The target is an AraC-family transcriptional regulator from Pantoea: MPRREQIIEDLTHWIDLNLHAVHSIEDVAARSGYSRWHIQHMFKQVNRVSILAYVRQRRLERAAKDLTEGQESISAIALRHGFGSQQAFSRAFIKWQKMKPSTFRSCAR

The starting binder was a nanobody (VHH): QLQLVESGGGLVQAGGSMRLSCAASRNVFSYIMGWHRQAPGKQRELVAKIYLGSIDYADSVKGRFTISRDNTKNTVYLQMNSLKVEDTAVYYCAARTYIVGLTYWGQGTQVTVSS

Predicted structure:
């Protein structure tokens, strides 16, 4: 039997590769073969954050990459990464990076 | 699984320079990438880390070491200048996501600085 840690490591890797396809906890649970409750518990035990918090943060990080590497508008980046609005994206981004997405883009160039 | 492979270590005279490389098996742009070292009889310590636009160095290496990366090659570098005997250690590459979780480690590469 694989260790709990190995199971969560593999799942985390799968989440990282499939961020675009993770819309709910059910998607993660279906991939894992565990119930929603069980996989959420295991994931938090190993990674010390919830599955949804992990997914949201990874989406912010992918958006940060697009801010530094491309010319796409901030609103388009926000929507493509699953944020409901530019404003929601900006609030989450500021909480994380302590600066606006536009400022981050300028500093990274 | 993310795999990390260090290279570039070896023997170098004090005052010399050396560049270490860490090749990642996949894209690591949004990972916190770091170099750690462990001298005989000491605990592993952070040397340098890079995350997006941020770089941090241990005080003992500031001004002598430079961390950088090439995202097209999924590779992180540690340029070590003005090497001292005290820099002798096994150097490890590390990667983790910004949110606390699993840390991936390389196998390490020996750096030996002779006087």
């Amino acid at each position: 039997m694989p260790r709990r840690e190995q199971i969560i490591e593999d799942l985390t890797h799968w989440i990282d590769l499939n961020l675009h396809a993770v819309h709910s906890i059910e998607d993660v649970a279906a991939r894992s073969g565990y119930s929603r409750w069980h996989i959420q518990h295991m994931f938090k035990q190993v990674n010390r954050v919830s599955i949804l918090a992990y997914v949201r943060q990874r989406r912010l990080e992918r958006a940060a990459k697009d801010l530094t590497e491309g010319q796409e508008s901030i609103s388009a980046i926000a929507l493509r990464h699953g944020f409901g609005s530019q404003q929601a994206f900006s609030r989450a981004f500021i909480k994380w990076q302590k600066m606006k997405p536009s400022t981050f883009r300028s500093c990274a160039r | 699984q993310l795999q990390l492979v260090e290279s570039g270590g070896g023997l170098v005279q004090a005052g010399g320079s050396m560049r270490l490389s860490c090749a990642a098996s996949r894209n690591v742009f949004s990972y916190i990438m770091g170099w750690h070292r462990q001298a005989p009889g000491k605990q592993r310590e952070l040397v340098a880390k890079i995350y997006l636009g941020s770089i941090d160095y241990a005080d003992s290496v500031k001004g002598r070491f430079t961390i950088s990366r090439d995202n097209t090659k999924n590779t992180v570098y540690l340029q070590m200048n003005s090497l001292k005997v005290e820099d002798t250690a096994v150097y490890y590459c590390a990667a983790r996501t910004y949110i606390v979780g699993l840390t991936y480690w390389g196998q390490g590469t020996q750096v030996t600085v002779s006087s």

The site on the target was mostly helical. It included charged residues such as Arg58, Glu61 and Lys65, the aromatics Tyr54, Trp96 and Phe104, and a loop carrying Arg48 and Val49. Residues are numbered sequentially along each chain, with no antibody scheme. Every structure and every effect on binding here was computed rather than measured, with each call resting on a prediction of the interface.

The first candidate was Y51R in the binder's CDR2. The starting design served as the baseline, and it could not be placed reliably on the target, so Tyr51 had no known partners. The predicted call was reduced binding. The arginine variant had no trustworthy pose either, leaving no contacts to explain the cost of trading an aromatic ring for a flexible, charged chain.

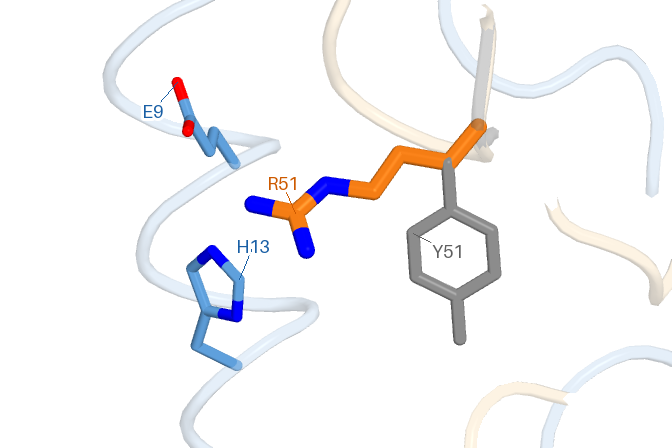
Y51R near target Glu9 and His13, with the old binder laid onto the new pose, the old side chain gray, the new one orange and target residues blue. Only one of the repeated predictions is pictured each time, with dashes for its possible hydrogen bonds; the discussion ignores those that don't recur across predictions.

Y104D replaced a CDR3 tyrosine, also without known partners, with a short, acidic aspartate. This candidate was predicted to be affinity-lowering. Its position on the target remained uncertain, so the lost ring and the added charge were both possible causes.

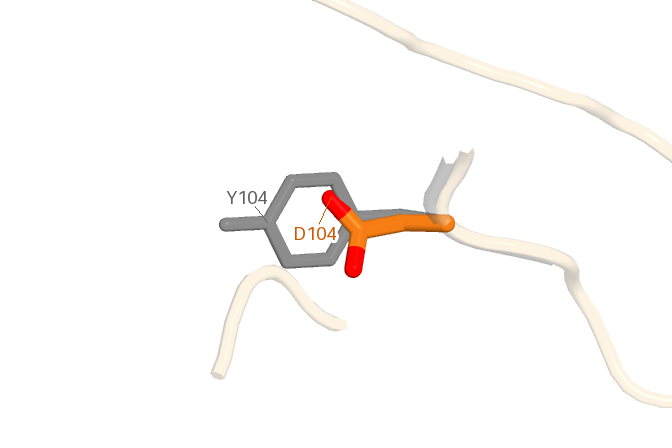
Y104D, with the old binder laid onto the new pose and no target residue near enough to draw.

In CDR1, R26Q exchanged an arginine whose contacts were unknown for a neutral glutamine. The computed result was a regression from the baseline. The positive charge or longer reach may have mattered, but there was no dependable pose to check this against.

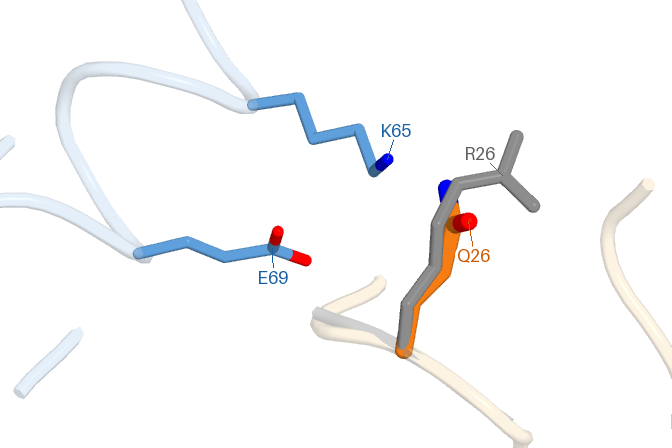
R26Q near target Lys65 and Glu69, with the old binder laid onto the new pose.

Y51H/L52W changed neighboring CDR2 residues, neither with assignable contacts, to a smaller ring at 51 and a bulky indole at 52. With this pair, the modelled association seemed to deteriorate. The binder still lacked a settled placement, and the two effects could not be separated.

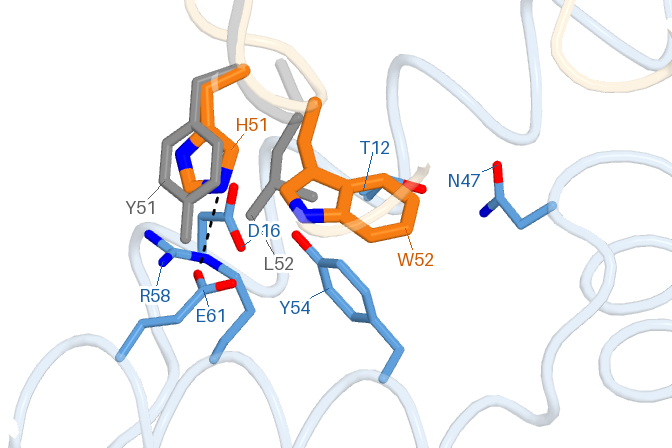
Y51H/L52W among target Thr12, Asp16, Asn47, Tyr54, Arg58 and Glu61, with the old binder overlaid on the new pose.

Y98H/Y104L swapped two CDR3 tyrosines with unknown partners for histidine and leucine. The prediction was weaker binding. The pose stayed unresolved, offering no structural explanation and no way to tell which edit was responsible.

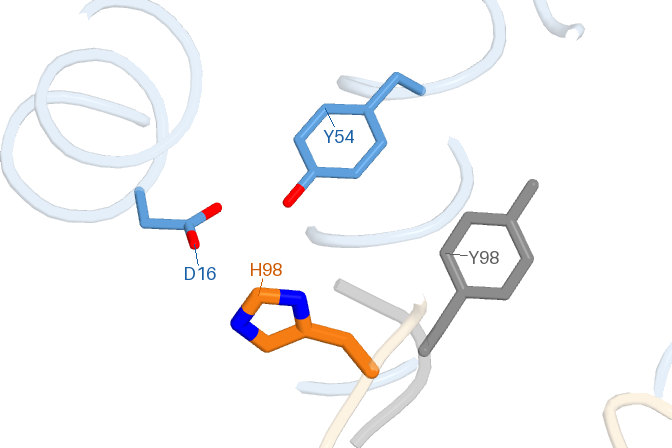
Y98H near target Asp16 and Tyr54, with the old binder overlaid on the new pose.

G101P put proline in place of a CDR3 glycine that had no established contacts. This candidate was predicted to be strongly affinity-enhancing, and it became the baseline. The binder now took a well-defined pose, with Pro101 resting against target Arg48. Glycine allows many backbone shapes and proline very few, so the edit may have held the loop in a suitable shape while adding a surface for packing.

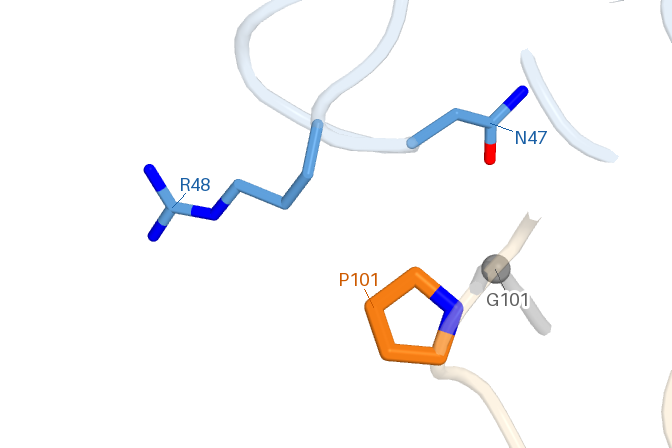
G101P beside target Asn47 and Arg48.

T97L changed a CDR3 threonine that only grazed target Tyr54 and Arg58. The computed result was an improvement on the baseline, and the edit was kept. Leu97 packed against both residues, probably because a longer, nonpolar side chain better suited the tyrosine ring and the arginine's hydrocarbon stem. Elsewhere, binder Leu52 gained contact with target Phe104 and binder Pro101 with target Asn47, while binder Ile99 lost its packing against target Ala53.

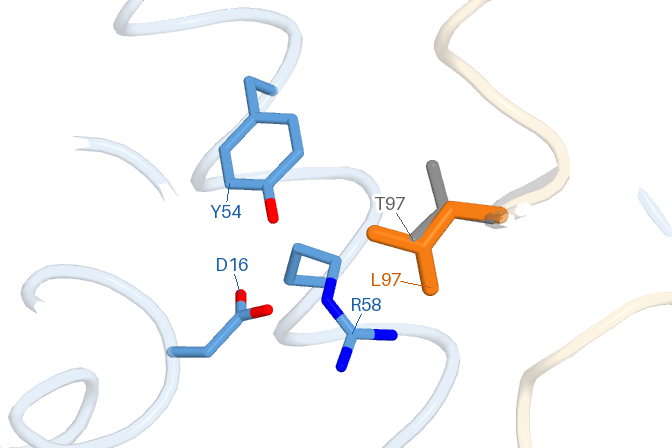
T97L with target Asp16, Tyr54 and Arg58.

Y51F/V100S edited two loops at once. Binder Tyr51 had hydrogen-bonded to target Glu61 and Trp96 and leaned on that tryptophan, while binder Val100 had sat against target Asn47 and Tyr54. With these edits, the modelled association seemed to deteriorate sharply, and the pose became unreliable. Phenylalanine lacks tyrosine's hydrogen-bonding hydroxyl, and serine lacks valine's nonpolar branches. Either loss, or both, could have been responsible.

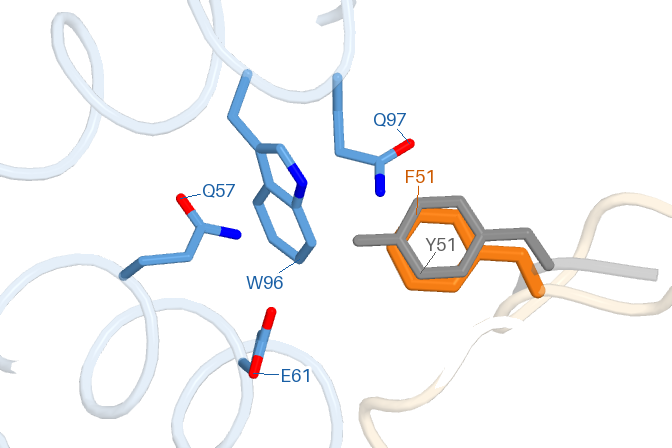
Y51F with target Gln57, Glu61, Trp96 and Gln97.

L52F enlarged a CDR2 leucine that lay against target Trp96 and Phe104. The predicted call was enhanced binding, and this candidate became the baseline. Phe52 kept those partners and also reached target Glu61 and Ala64, while binder Tyr104 picked up packing against target Glu9. The broad, flat ring probably covered this aromatic patch more fully than leucine had.

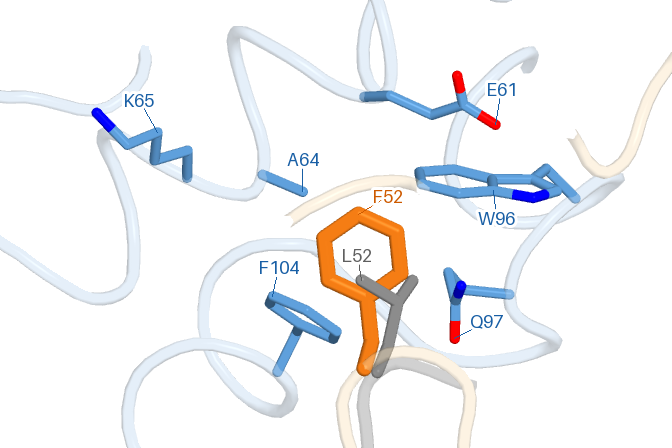
L52F among target Glu61, Ala64, Lys65, Trp96, Gln97 and Phe104.

I99L altered a CDR3 isoleucine nestled against target Val49, Tyr54 and Gln57. The variant was predicted to be strongly affinity-lowering. Leu99 still met Val49 and Gln57 but lost Tyr54. The two side chains have the same atoms and differ in where they branch, which suggested that this spot depended on shape as well as hydrophobicity.

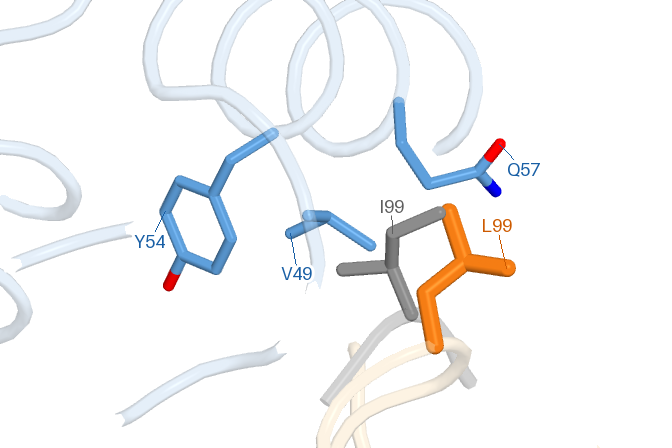
I99L with target Val49, Tyr54 and Gln57.

Y51N replaced the CDR2 tyrosine that hydrogen-bonded to target Glu61 and Trp96 and packed against the latter. The computed result was a large regression from the baseline. Asn51 made no lasting contact with the target. Asparagine can form hydrogen bonds, but it was probably too short to reach these partners, and it had no ring to lay against the tryptophan.

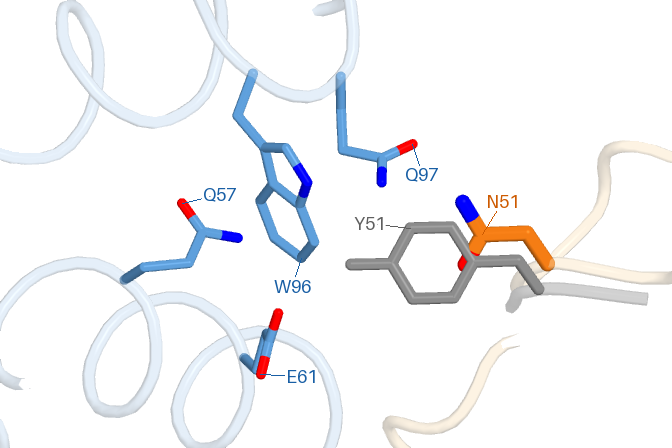
Y51N with target Gln57, Glu61, Trp96 and Gln97.

F29Y added a hydroxyl to a CDR1 phenylalanine that rested on target Arg62 and Lys65. With this edit, the modelled association seemed to hold, and the baseline kept Phe29. Tyr29 stayed against Lys65 and formed a hydrogen bond to target Thr68, but no longer packed against Arg62. The gain and the loss may have roughly cancelled.

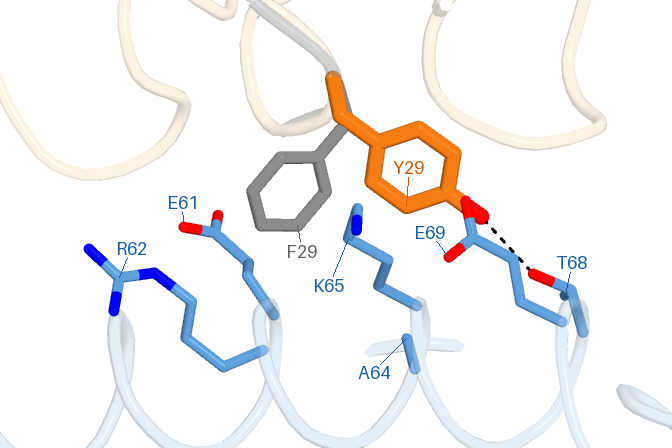
F29Y among target Glu61, Arg62, Ala64, Lys65, Thr68 and Glu69.

V100G removed the CDR3 side chain that packed against target Asn47 and Tyr54. The prediction was much weaker binding. Gly100 only brushed Asn47, and the effects spread: binder Arg26 lost its packing against target His13, and binder Tyr104 lost both its hydrogen bond and its packing with target Glu9. Glycine likely left a gap and loosened the loop as well.

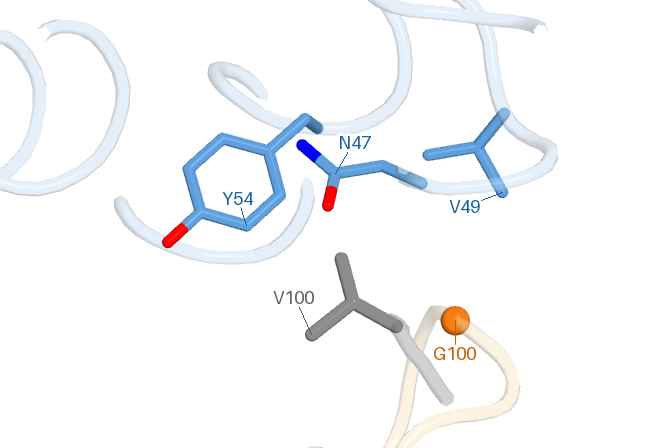
V100G with target Asn47, Val49 and Tyr54.

S30Q lengthened a CDR1 serine that hydrogen-bonded to target Arg58 and sat against target Glu61. This candidate was predicted to be affinity-lowering. Gln30 kept the hydrogen bond and packed against target Arg58, Glu61 and Arg62, but binder Arg26 and Tyr104 lost their packing with target His13 and Glu9, respectively. The larger residue may have nudged the binder out of position, gaining local contact at the expense of the wider fit.

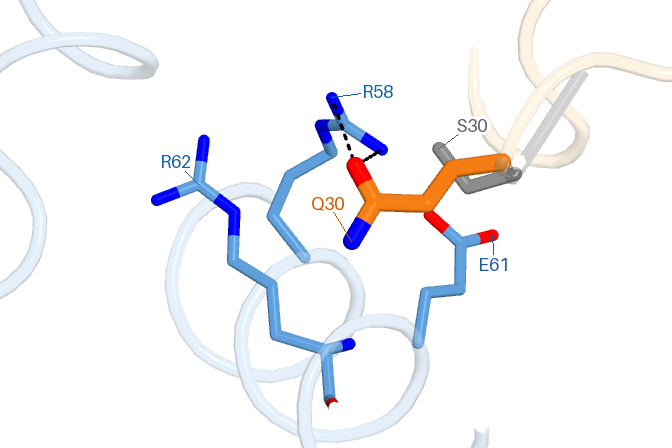
S30Q with target Arg58, Glu61 and Arg62.

I99M put an unbranched methionine where the CDR3 isoleucine met target Val49, Tyr54 and Gln57. The computed result was a step back from the baseline. Like leucine, methionine held Val49 and Gln57 and lost Tyr54. New hydrogen bonds appeared from binder Ser30 to target Glu61 and from the backbone of binder Tyr98 to target Arg58, but they apparently did not make up for isoleucine's fit.

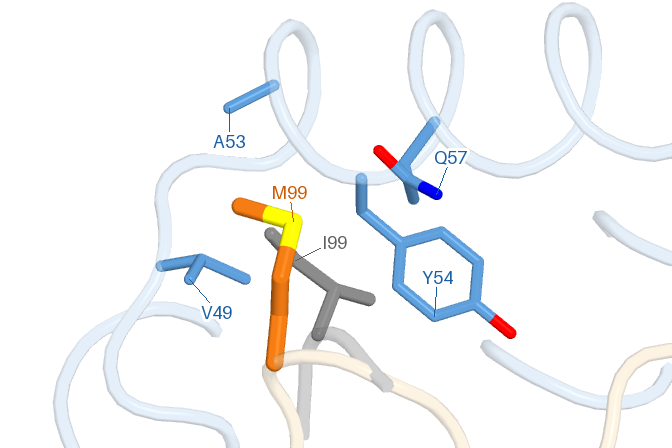
I99M with target Val49, Ala53, Tyr54 and Gln57.

I99S exchanged the same isoleucine, with its contacts to target Val49, Tyr54 and Gln57, for a small polar residue. With serine there, the modelled association seemed to deteriorate greatly. The binder could no longer be placed with confidence. Together with the leucine and methionine results, this suggested that position 99 needed nonpolar bulk of a particular shape.

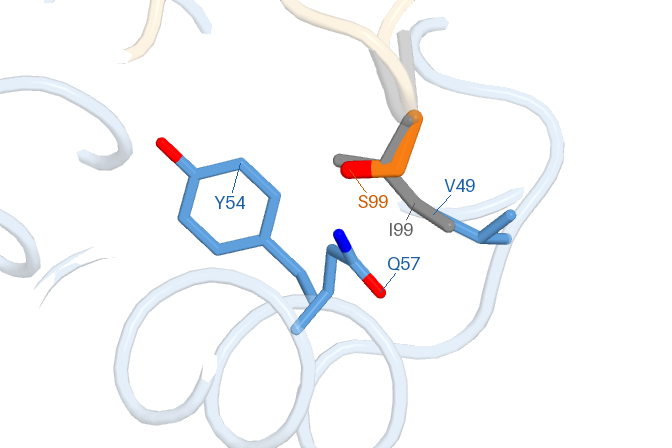
I99S near target Val49, Tyr54 and Gln57, with the variant laid onto the earlier design's pose.

S30G/G53L removed a side chain in CDR1 and added one in CDR2. Binder Ser30 had hydrogen-bonded to target Arg58 and touched target Glu61, whereas binder Gly53 had no consistent partner. The predicted call was enhanced binding, and both edits were carried forward. Leu53 packed against target Phe104, Cys107 and Ala108. Gly30 only skimmed its old partners, but neighboring binder Phe29 gained a backbone hydrogen bond to Arg58 and packing against Glu61. Leucine plausibly extended the nonpolar interface, and glycine may have let CDR1 settle differently, though neither edit was tested alone.

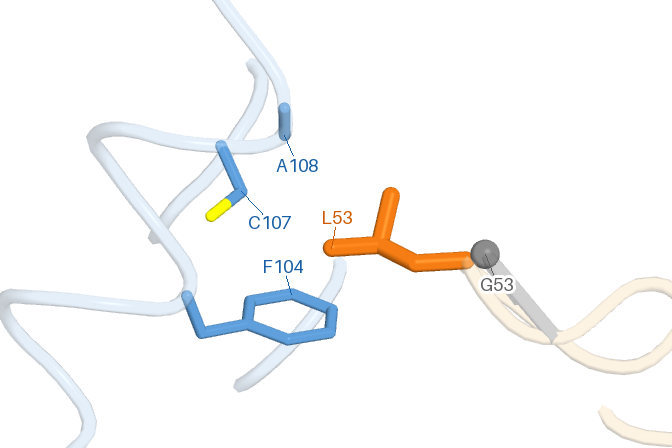
G53L with target Phe104, Cys107 and Ala108.

The best design overall carried S30G/L52F/G53L/T97L/G101P. It had a confidently modelled interface and was predicted to bind far better than the start. Its sequence was: QLQLVESGGGLVQAGGSMRLSCAASRNVFGYIMGWHRQAPGKQRELVAKIYFLSIDYADSVKGRFTISRDNTKNTVYLQMNSLKVEDTAVYYCAARLYIVPLTYWGQGTQVTVSS

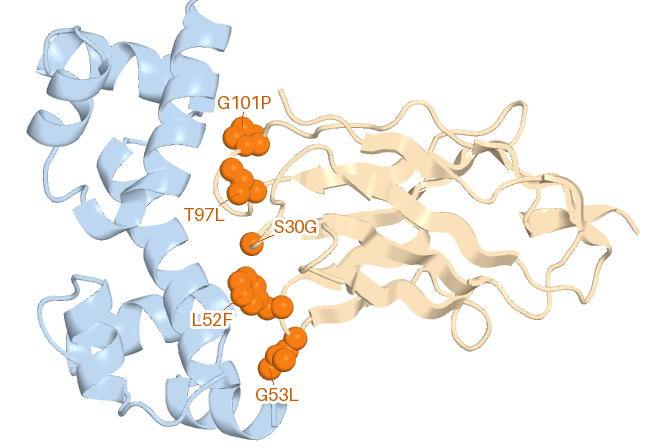
The whole final complex, with the target pale blue, the binder pale orange and the side chains that differ from the start as orange spheres.

For this target, the predictions favored a firm, largely nonpolar CDR3. Binder Leu97, Ile99 and Val100 all gathered around target Tyr54, with binder Tyr98 against target Gln57 and Trp96, and binder Pro101 against target Arg48. Proline at 101 gave the only large predicted gain of any single step. Position 99 favored isoleucine specifically, since even leucine and methionine lost the contact with Tyr54.

In CDR2, the predictions favored tyrosine at 51, long enough to hydrogen-bond to target Glu61 and Trp96, and phenylalanine at 52 against target Trp96 and Phe104. Leucine at 53 extended that patch, though it was favored only as tested, alongside glycine at 30. In CDR1, either phenylalanine or tyrosine served at 29 against target Lys65. Arginine was preferred to glutamine at 26, and in the final model it hydrogen-bonded to target His13.

The predictions argued against replacing binder Tyr51 or Ile99, stripping the side chain from Val100, enlarging position 30 to glutamine, or putting aspartate at binder position 104. They favored close-fitting nonpolar and aromatic side chains around the target's Tyr54, Trp96 and Phe104, with the hydrogen bonds of binder Tyr51 left intact.